The target, translation initiation factor IF-1: MAKKDGAIEVEGRVVEPLPNAMFRIELENGHKVLAHISGKMRQHYIRILPEDRVVVELSPYDLSRGRIVYRYK

The starting binder, a nanobody: QVQLVESGGGLVQAGGSLRLSCAASGSVSNLRAMGWYRQAPGKQRELVAVIYIGGYTLYADSVEGRSTISSDNAKNTVYLQLSSLKPEDTAVYYCNARIRVSPTSYEAVRYWGQGTQVTVSS

In silico complex, binder last:
């Protein structure tokens, strides 16, 4: 898959759902970011639950925020 | 399937340096991250460093400032430079690769190397 210019994808664990369809995600070193589910995942009816392992695309303008683009099985 | 080949481990005196390498081969077209984890006797495996597609890196607090992870994407190879080594860095170091099953899949698979021993003498 081709890399997007400026795209940053990291992995984490879903800690909990938050208001306004957001999720708190803990990165592998313990840092936390806030993320919403991507439109593609909503299209495919992917459910995000606590303790799920996910991939988050971080905003290059705010590395504490992103969107969930994948869920591990 | 993905194969991971680690190299660069060994015995080193405290204060010394090592460079670990891990080359990924096989079905690597959807490689999303590569990294290093370590496990000392009687302890759980812990993160050392990971580099993600796009170049973002994470380091465990215990090695931040003493380690550098880098990649050669053309060779699907990741490197971990360890410096200022301490006896507590002694462990088996495992390479890890994360592969997305397909470009459109929301599933991923993780592969592990066999491990390479790093021993730091005082």
């Amino acid at each position: 898959m081709a890399k997007k210019d400026g795209a940053i994808e990291v992995e984490g664990r879903v800690v909990e759902p938050l208001p306004n369809a957001m999720f708190r995600i803990e990165l592998e070193n313990g840092h936390k970011v806030l993320a919403h589910i991507s439109g593609k995942m909503r299209q495919h009816y992917i459910r995000i639950l606590p303790e799920d392992r996910v991939v988050v695309e971080l905003s290059p303008y705010d590395l504490s925020r992103g969107r969930i683009v994948y869920r591990y099985k | 399937q993905v194969q991971l080949v680690e190299s660069g481990g060994g015995l080193v005196q405290a204060g010394g340096s090592l460079r670990l390498s891990c080359a990924a081969s096989g079905s690597v077209s959807n490689l999303r991250a590569m990294g290093w984890y370590r496990q000392a006797p009687g302890k759980q495996r812990e993160l050392v460093a990971v580099i993600y597609i796009g170049g973002y890196t994470l380091y465990a607090d215990s090695v931040e400032g003493r380690s550098t992870i880098s990649s050669d994407n053309a060779k699907n190879t990741v490197y971990l430079q360890l410096s200022s080594l301490k006896p507590e860095d002694t462990a088996v170091y495992y390479c890890n690769a994360r592969i997305r099953v397909s470009p459109t899949s929301y599933e991923a698979v993780r592969y592990w190397g066999q491990g390479t021993q790093v021993t730091v003498s005082s």

The site combines target strands bearing acidic E9 and E11, nonpolar I8, V10 and V55, and aromatic Y70 with nearby loops, including E28, N29 and the N-terminal tail. Initially, binder R32 forms a salt bridge with target E9, and binder R98 with target E11 and E28. The binder's CDR2 loop covers target I8 and V10, while its CDR3 reaches target Y70 and Y72.

All structures and outcomes here are computed; none is measured. Residues are numbered sequentially along each chain, not by an antibody scheme. Substitutions are always in the binder, and each mutant is built on and compared with the reference, the best design so far.

## Mutant 1: A108T

With A108T, predicted binding is much stronger. In CDR3, the alanine simply rests against target Y72. Threonine hydrogen-bonds to target E11 and makes a backbone hydrogen bond with Y72, so a small hydroxyl plausibly suits this acidic spot. The pose also shifts: binder R32 reaches the backbone of target D5 and A7, while binder Y52 loses its bond to target E28. The gain may therefore be partly indirect. This mutant becomes the reference.

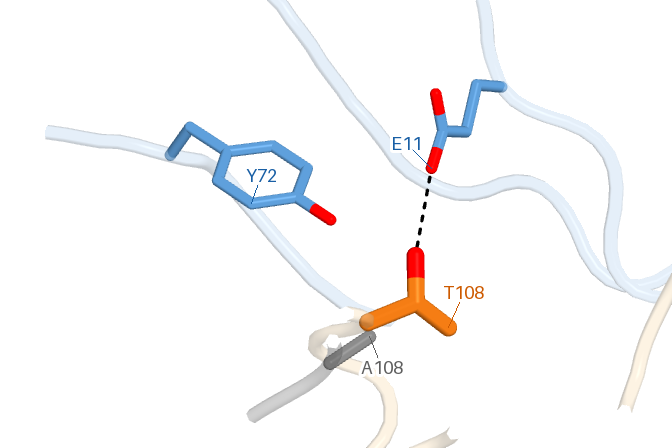
A108T near target E11 and Y72, with the old binder overlaid on the new pose; the old side chain is gray, the new one orange and target residues blue. Here and below, any dashes link polar atoms that lie close in one sampled model; the discussion ignores those that don't recur across predictions.

## Mutant 2: G54R/Y56F/R100K

G54R/Y56F/R100K ranks higher. In CDR2, arginine reaches target D5 and I8 where glycine had no lasting contact, and phenylalanine keeps tyrosine's nonpolar partners, target I8, V10, L58 and L63. In CDR3, lysine preserves the salt bridge that arginine now makes with target E9. Binder R32 also trades its bonds to the target backbone for contacts with target E9, E11 and V55. No single substitution can be credited, and all three carry forward.

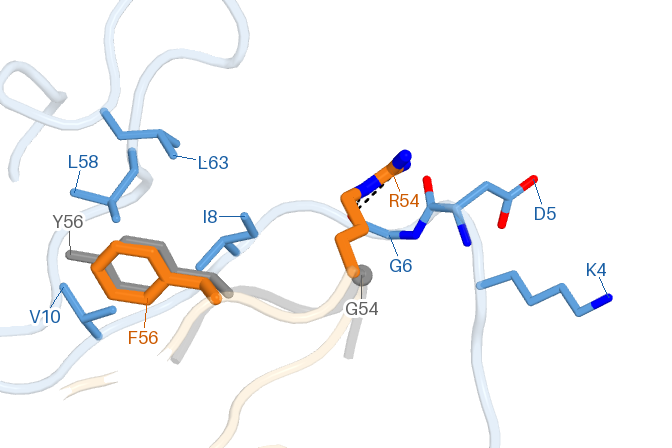
Y56F and G54R with target D5, I8, V10, L58 and L63.

## Mutant 3: L58I/Y106F

The calculation disfavors L58I/Y106F. Isoleucine in CDR2 keeps target N29 but exchanges hydrophobic L27 for charged E28, perhaps a poorer partner. In CDR3, phenylalanine touches the same target residues as tyrosine: E9, V55, V69 and Y70. Either the altered branching or the missing hydroxyl could be responsible, and the reference stays.

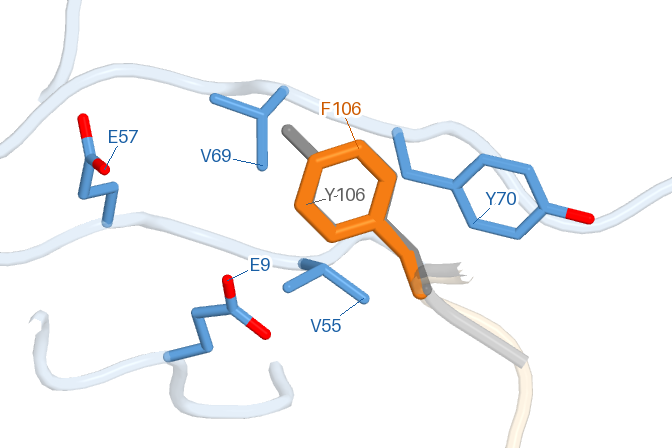
Y106F with target E9, V55, V69 and Y70.

## Mutant 4: Y52A

Y52A is predicted to be very harmful. In the reference, this CDR2 tyrosine lies against target E9 and V10 and hydrogen-bonds to E11. Alanine has neither the ring nor the hydroxyl, and the mutant cannot be placed reliably on the target. Because the substitution stands alone, it is good evidence that the tyrosine anchors the modelled interface.

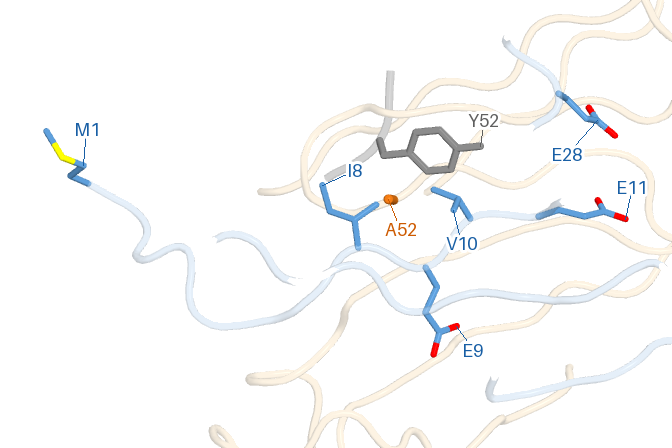
Y52A with target E9, V10 and E11.

## Mutant 5: E107W

E107W ranks far lower. The CDR3 glutamate touches and hydrogen-bonds to target Y70, whereas tryptophan leans on target Y72 instead. Binder R32 also loses its salt bridge with target E9 and its contact with V55. The bulky ring seems to unsettle the interface beyond its own position, at a cost that a new salt bridge from binder R110 to target E11 does not repay.

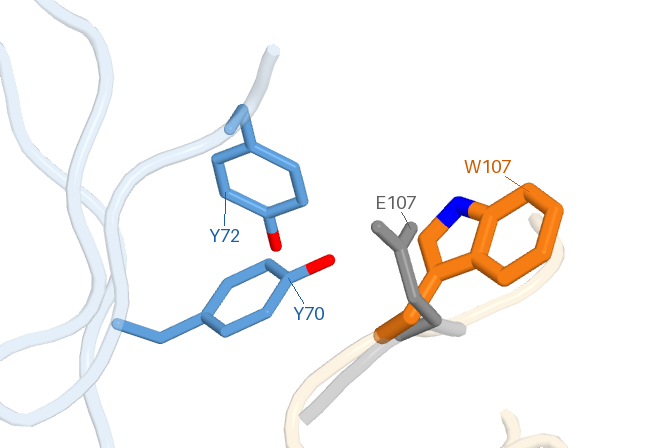
E107W with target Y70 and Y72.

## Mutant 6: F56Y/L58N/R110N

Predicted binding is much weaker for F56Y/L58N/R110N. The restored tyrosine keeps phenylalanine's contacts, but polar asparagine at 58 loses target L27 and retains only N29. At 110, in CDR3, a marginal contact with target E28 disappears. Binder Y52 also loses its bond to target E11. Lost hydrophobic contact is a reasonable suspect, though the substitutions are not separated.

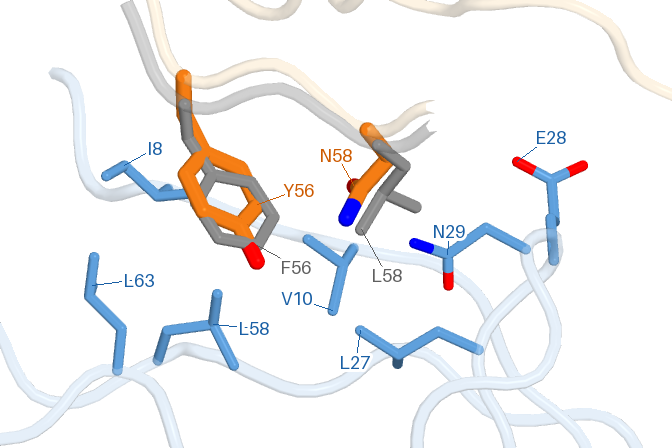
F56Y and L58N with target I8, V10, L27, N29, L58 and L63.

## Mutant 7: R54K/R98Y/Y106R

R54K/R98Y/Y106R ranks far worse and yields no trustworthy complex, so only the old contacts can guide us. Lysine keeps the charge near target D5, but tyrosine cannot replace the salt bridges from binder R98 in CDR3 to target E11 and E28. Arginine at 106 puts a charge where a ring covered target V55 and V69. Either of the latter changes could be costly.

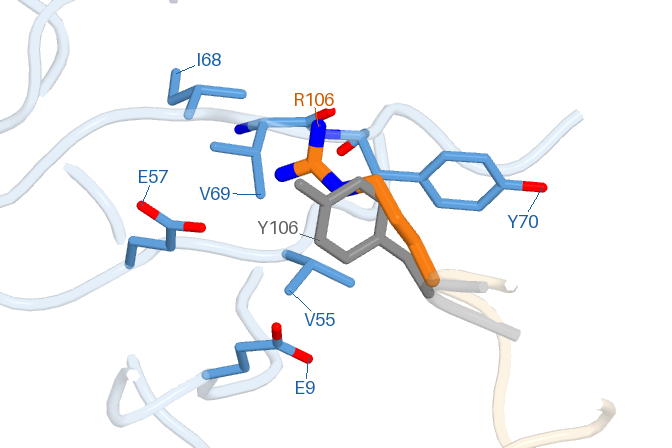
Y106R overlaid on the reference pose, with target E9, V55, V69 and Y70.

## Mutant 8: I53L/L58F

I53L/L58F is strongly disfavored, and its placement is uncertain. In the reference, binder I53 in CDR2 nestles against target M1, G6, A7 and I8, and binder L58 against target L27 and N29. Both replacements remain hydrophobic, which suggests a problem of shape or size at one or both positions.

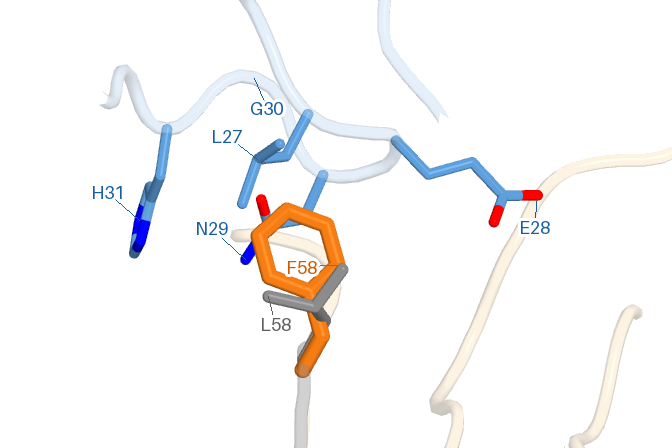
L58F overlaid on the reference pose, with target L27, E28 and N29.

## Mutant 9: Y52L/I53V

Y52L/I53V ranks much lower, with no dependable pose. Leucine offers nonpolar surface but cannot make tyrosine's hydrogen bond to target E11, while valine shortens the side chain facing the target's tail. Given Y52A, the missing tyrosine is the likelier cause, although valine's part is unknown.

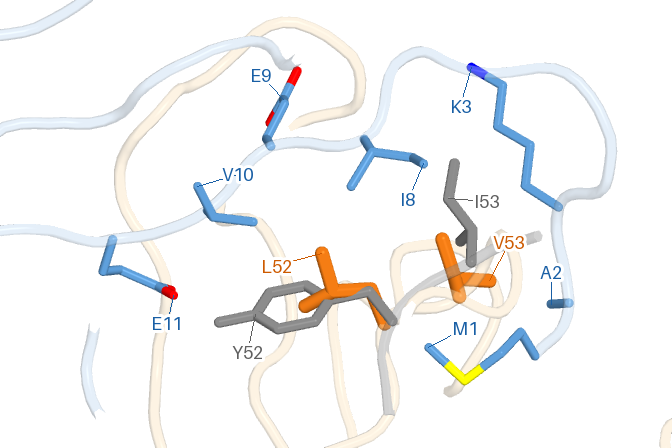
Y52L and I53V overlaid on the reference pose, with target M1, I8, E9, V10 and E11.

## Mutant 10: L58Q/R110Y

For L58Q/R110Y, predicted binding is far weaker. Glutamine keeps leucine's partners, target L27 and N29, though it is more polar. Tyrosine at 110 gains a hydrogen bond to target E11, while binder Y52 loses its own bond to that residue. The two tyrosines may compete, a reminder that a new hydrogen bond need not be a net gain.

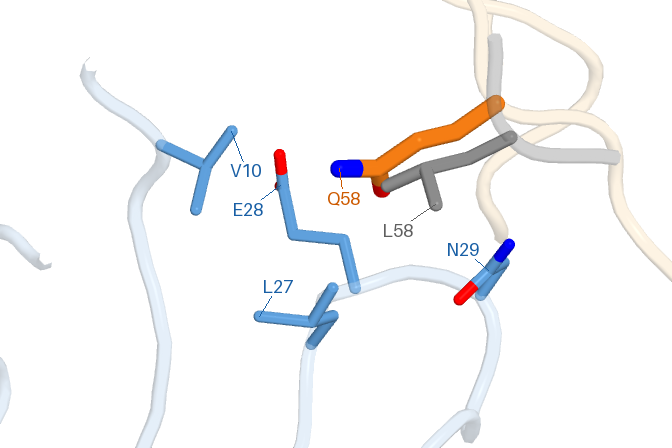
L58Q with target L27, E28 and N29.

## Mutant 11: Y52L/E107K

Y52L/E107K is predicted to be highly harmful, and no convincing pose emerges. It removes the tyrosine that bonds to target E11 and reverses the charge of the side chain that bonds to target Y70. Other replacements at each position rank far lower on their own, so both may contribute.

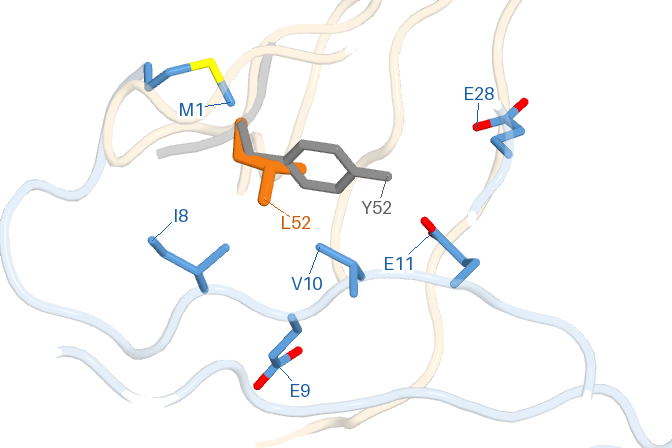
Y52L overlaid on the reference pose, with target E9, V10 and E11.

## Mutant 12: S29T/R32G/L58S

The calculation strongly disfavors S29T/R32G/L58S and cannot settle its position. In CDR1, binder S29 only grazes target A2, but binder R32 forms salt bridges with target E9 and E11 and touches V55. Glycine can do none of this, making it a leading suspect, though serine at 58 also removes nonpolar bulk beside target L27.

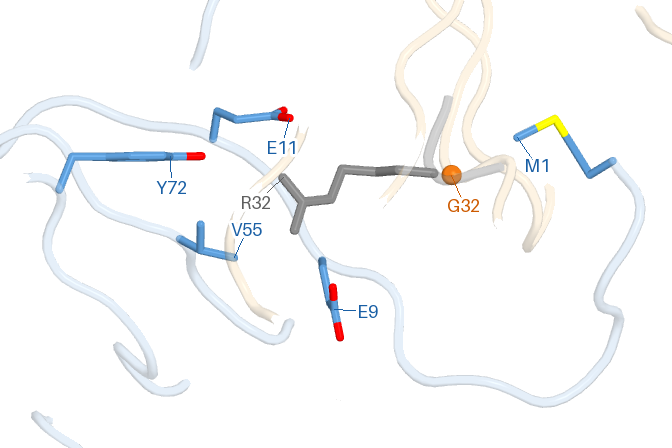
R32G overlaid on the reference pose, with target E9, E11 and V55.

## Mutant 13: S29G/R54G/R110H

S29G/R54G/R110H is predicted to be harmless, ranking about level with the reference, which stays. Binder positions 29 and 110 give up only faint contacts with target A2 and E28, respectively. Glycine at 54 just brushes target M1, A2 and I8, where arginine lay against D5 and I8. All three original side chains appear dispensable in this background, unless opposing effects cancel.

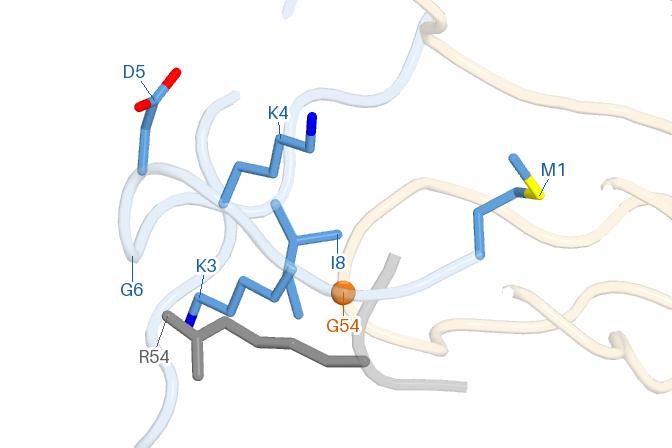
R54G with target M1, D5 and I8.

## Mutant 14: A33M/I53W

A33M/I53W ranks far below the reference. Methionine in CDR1 loses alanine's slight contact with target M1. Tryptophan touches target D5 in place of isoleucine's M1, G6, A7 and I8, and binder R32 loses its salt bridges with target E9 and E11. Added bulk at either position may displace this part of the interface.

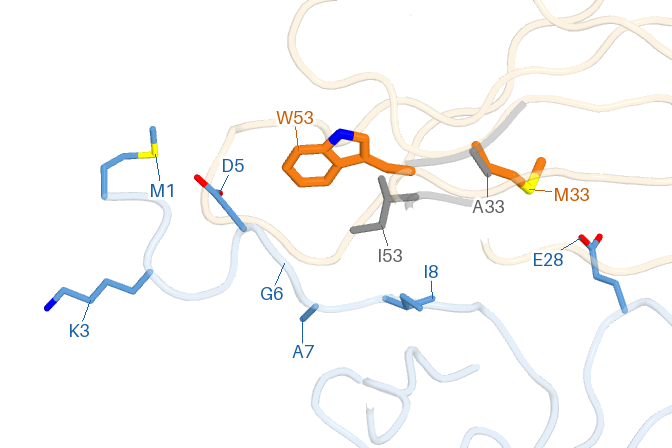
I53W and A33M with target M1, D5, G6, A7 and I8.

## Mutant 15: V50H

With V50H, predicted binding is much weaker. This CDR2 valine hardly reaches target E28, whereas histidine hydrogen-bonds to it, so the contacts do not explain the result. Crowding, or the cost of burying a polar ring, is possible.

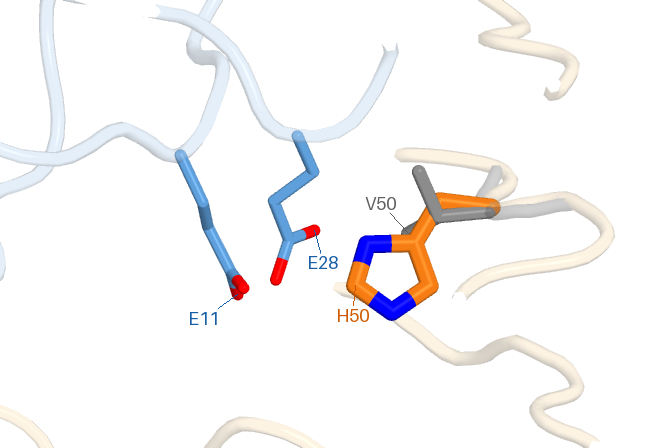
V50H with target E11 and E28, the old binder overlaid on the new pose.

## Mutant 16: V28I/I53A

V28I/I53A is predicted to be helpful. Isoleucine in CDR1 loses valine's faint contact with target A2, and alanine at 53 keeps only target G6. Neighboring binder R54, however, gains a backbone-to-backbone hydrogen bond with target K3 and contacts with K4 and P60. A smaller residue at 53 may let the tail settle against CDR2, although neither substitution is tested alone. Both enter the new reference.

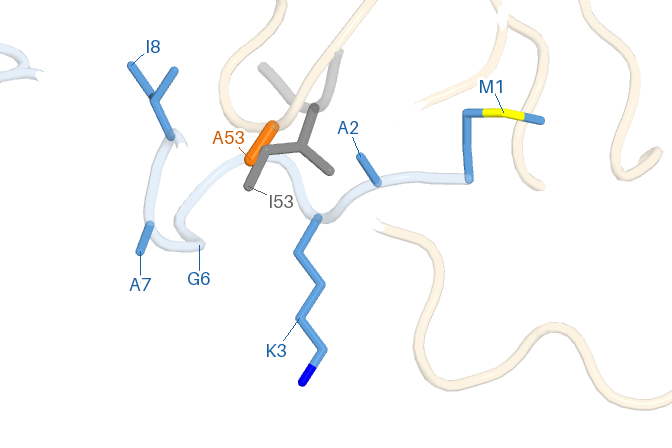
I53A with target M1, K3, G6, A7 and I8.

## Mutant 17: R54I

R54I ranks much worse. By now the arginine lies along target K4, D5, I8 and P60 and hydrogen-bonds to the backbone of K3 and G6. Isoleucine touches only G6 and I8, and binder Y52 loses its bond to target E11. Since glycine is tolerated in mutant 13, arginine may matter more once position 53 is small, or branched isoleucine may itself fit poorly.

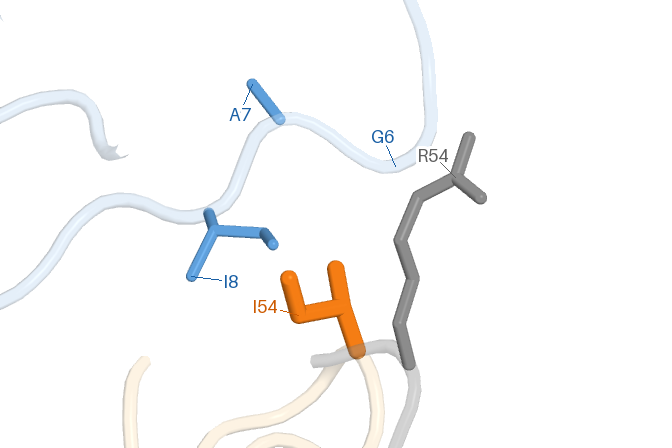
R54I with target G6, A7 and I8, the old binder overlaid on the new pose.

## Mutant 18: R32S/R98Y/Y106W

R32S/R98Y/Y106W is heavily disfavored and gives no reliable complex. It removes both arginines that pair with target E9, E11 and E28, and enlarges the ring beside target V55, V69 and Y70. Lost charge pairing is a natural explanation, but tryptophan's share cannot be separated.

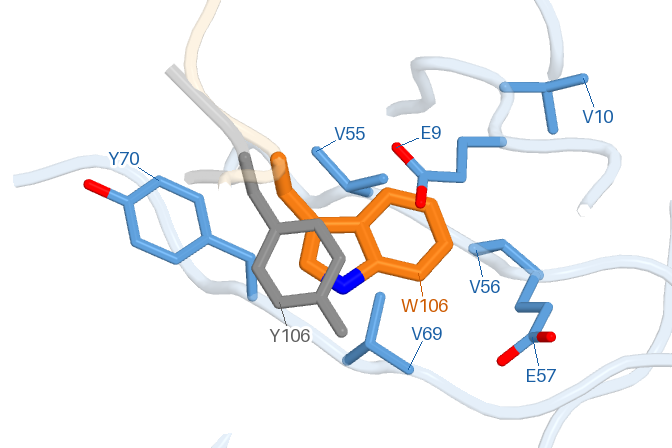
Y106W overlaid on the reference pose, with target E9, V55, V69 and Y70.

## The resulting design

The best design overall is mutant 16, carrying V28I/I53A/G54R/Y56F/R100K/A108T. It ranks far higher than the start, and its interface is modelled with confidence.

Its sequence: QVQLVESGGGLVQAGGSLRLSCAASGSISNLRAMGWYRQAPGKQRELVAVIYARGFTLYADSVEGRSTISSDNAKNTVYLQLSSLKPEDTAVYYCNARIKVSPTSYETVRYWGQGTQVTVSS

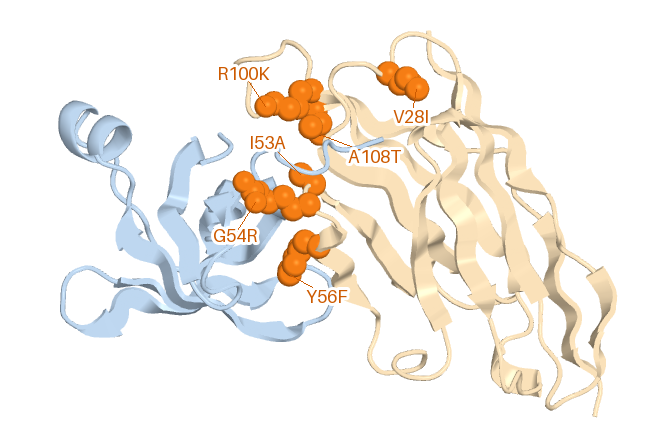
The final complex, with the target pale blue, the binder pale orange and side chains that differ from the start as orange spheres.

## What the target wants

The predictions favor positive charges facing the target's acidic E9, E11 and E28, supplied by binder R32, R98 and K100, although none is tested alone. Single substitutions give firmer support to binder Y52, with its ring against target E9 and V10 and its hydroxyl at E11; to E107 beside target Y70; and to a small hydroxyl-bearing residue, threonine, at 108.

Around this polar center, the favored design places an aromatic ring at binder 56 against target I8, V10, L58 and L63, leucine at binder 58 against target L27, and tyrosine at binder 106 over target V55 and V69. Toward the target's tail, it pairs a small residue at binder 53 with arginine at 54. Binder positions 29 and 110 seem more forgiving.

The calculation argues against histidine at binder 50, tryptophan at 107 and isoleucine at 54. Every mutant that replaces binder R32, Y52, L58, R98 or Y106 also ranks lower, mostly in combinations. Avoid adding bulk or a hydrogen bond at the expense of the existing network around target E9 and E11.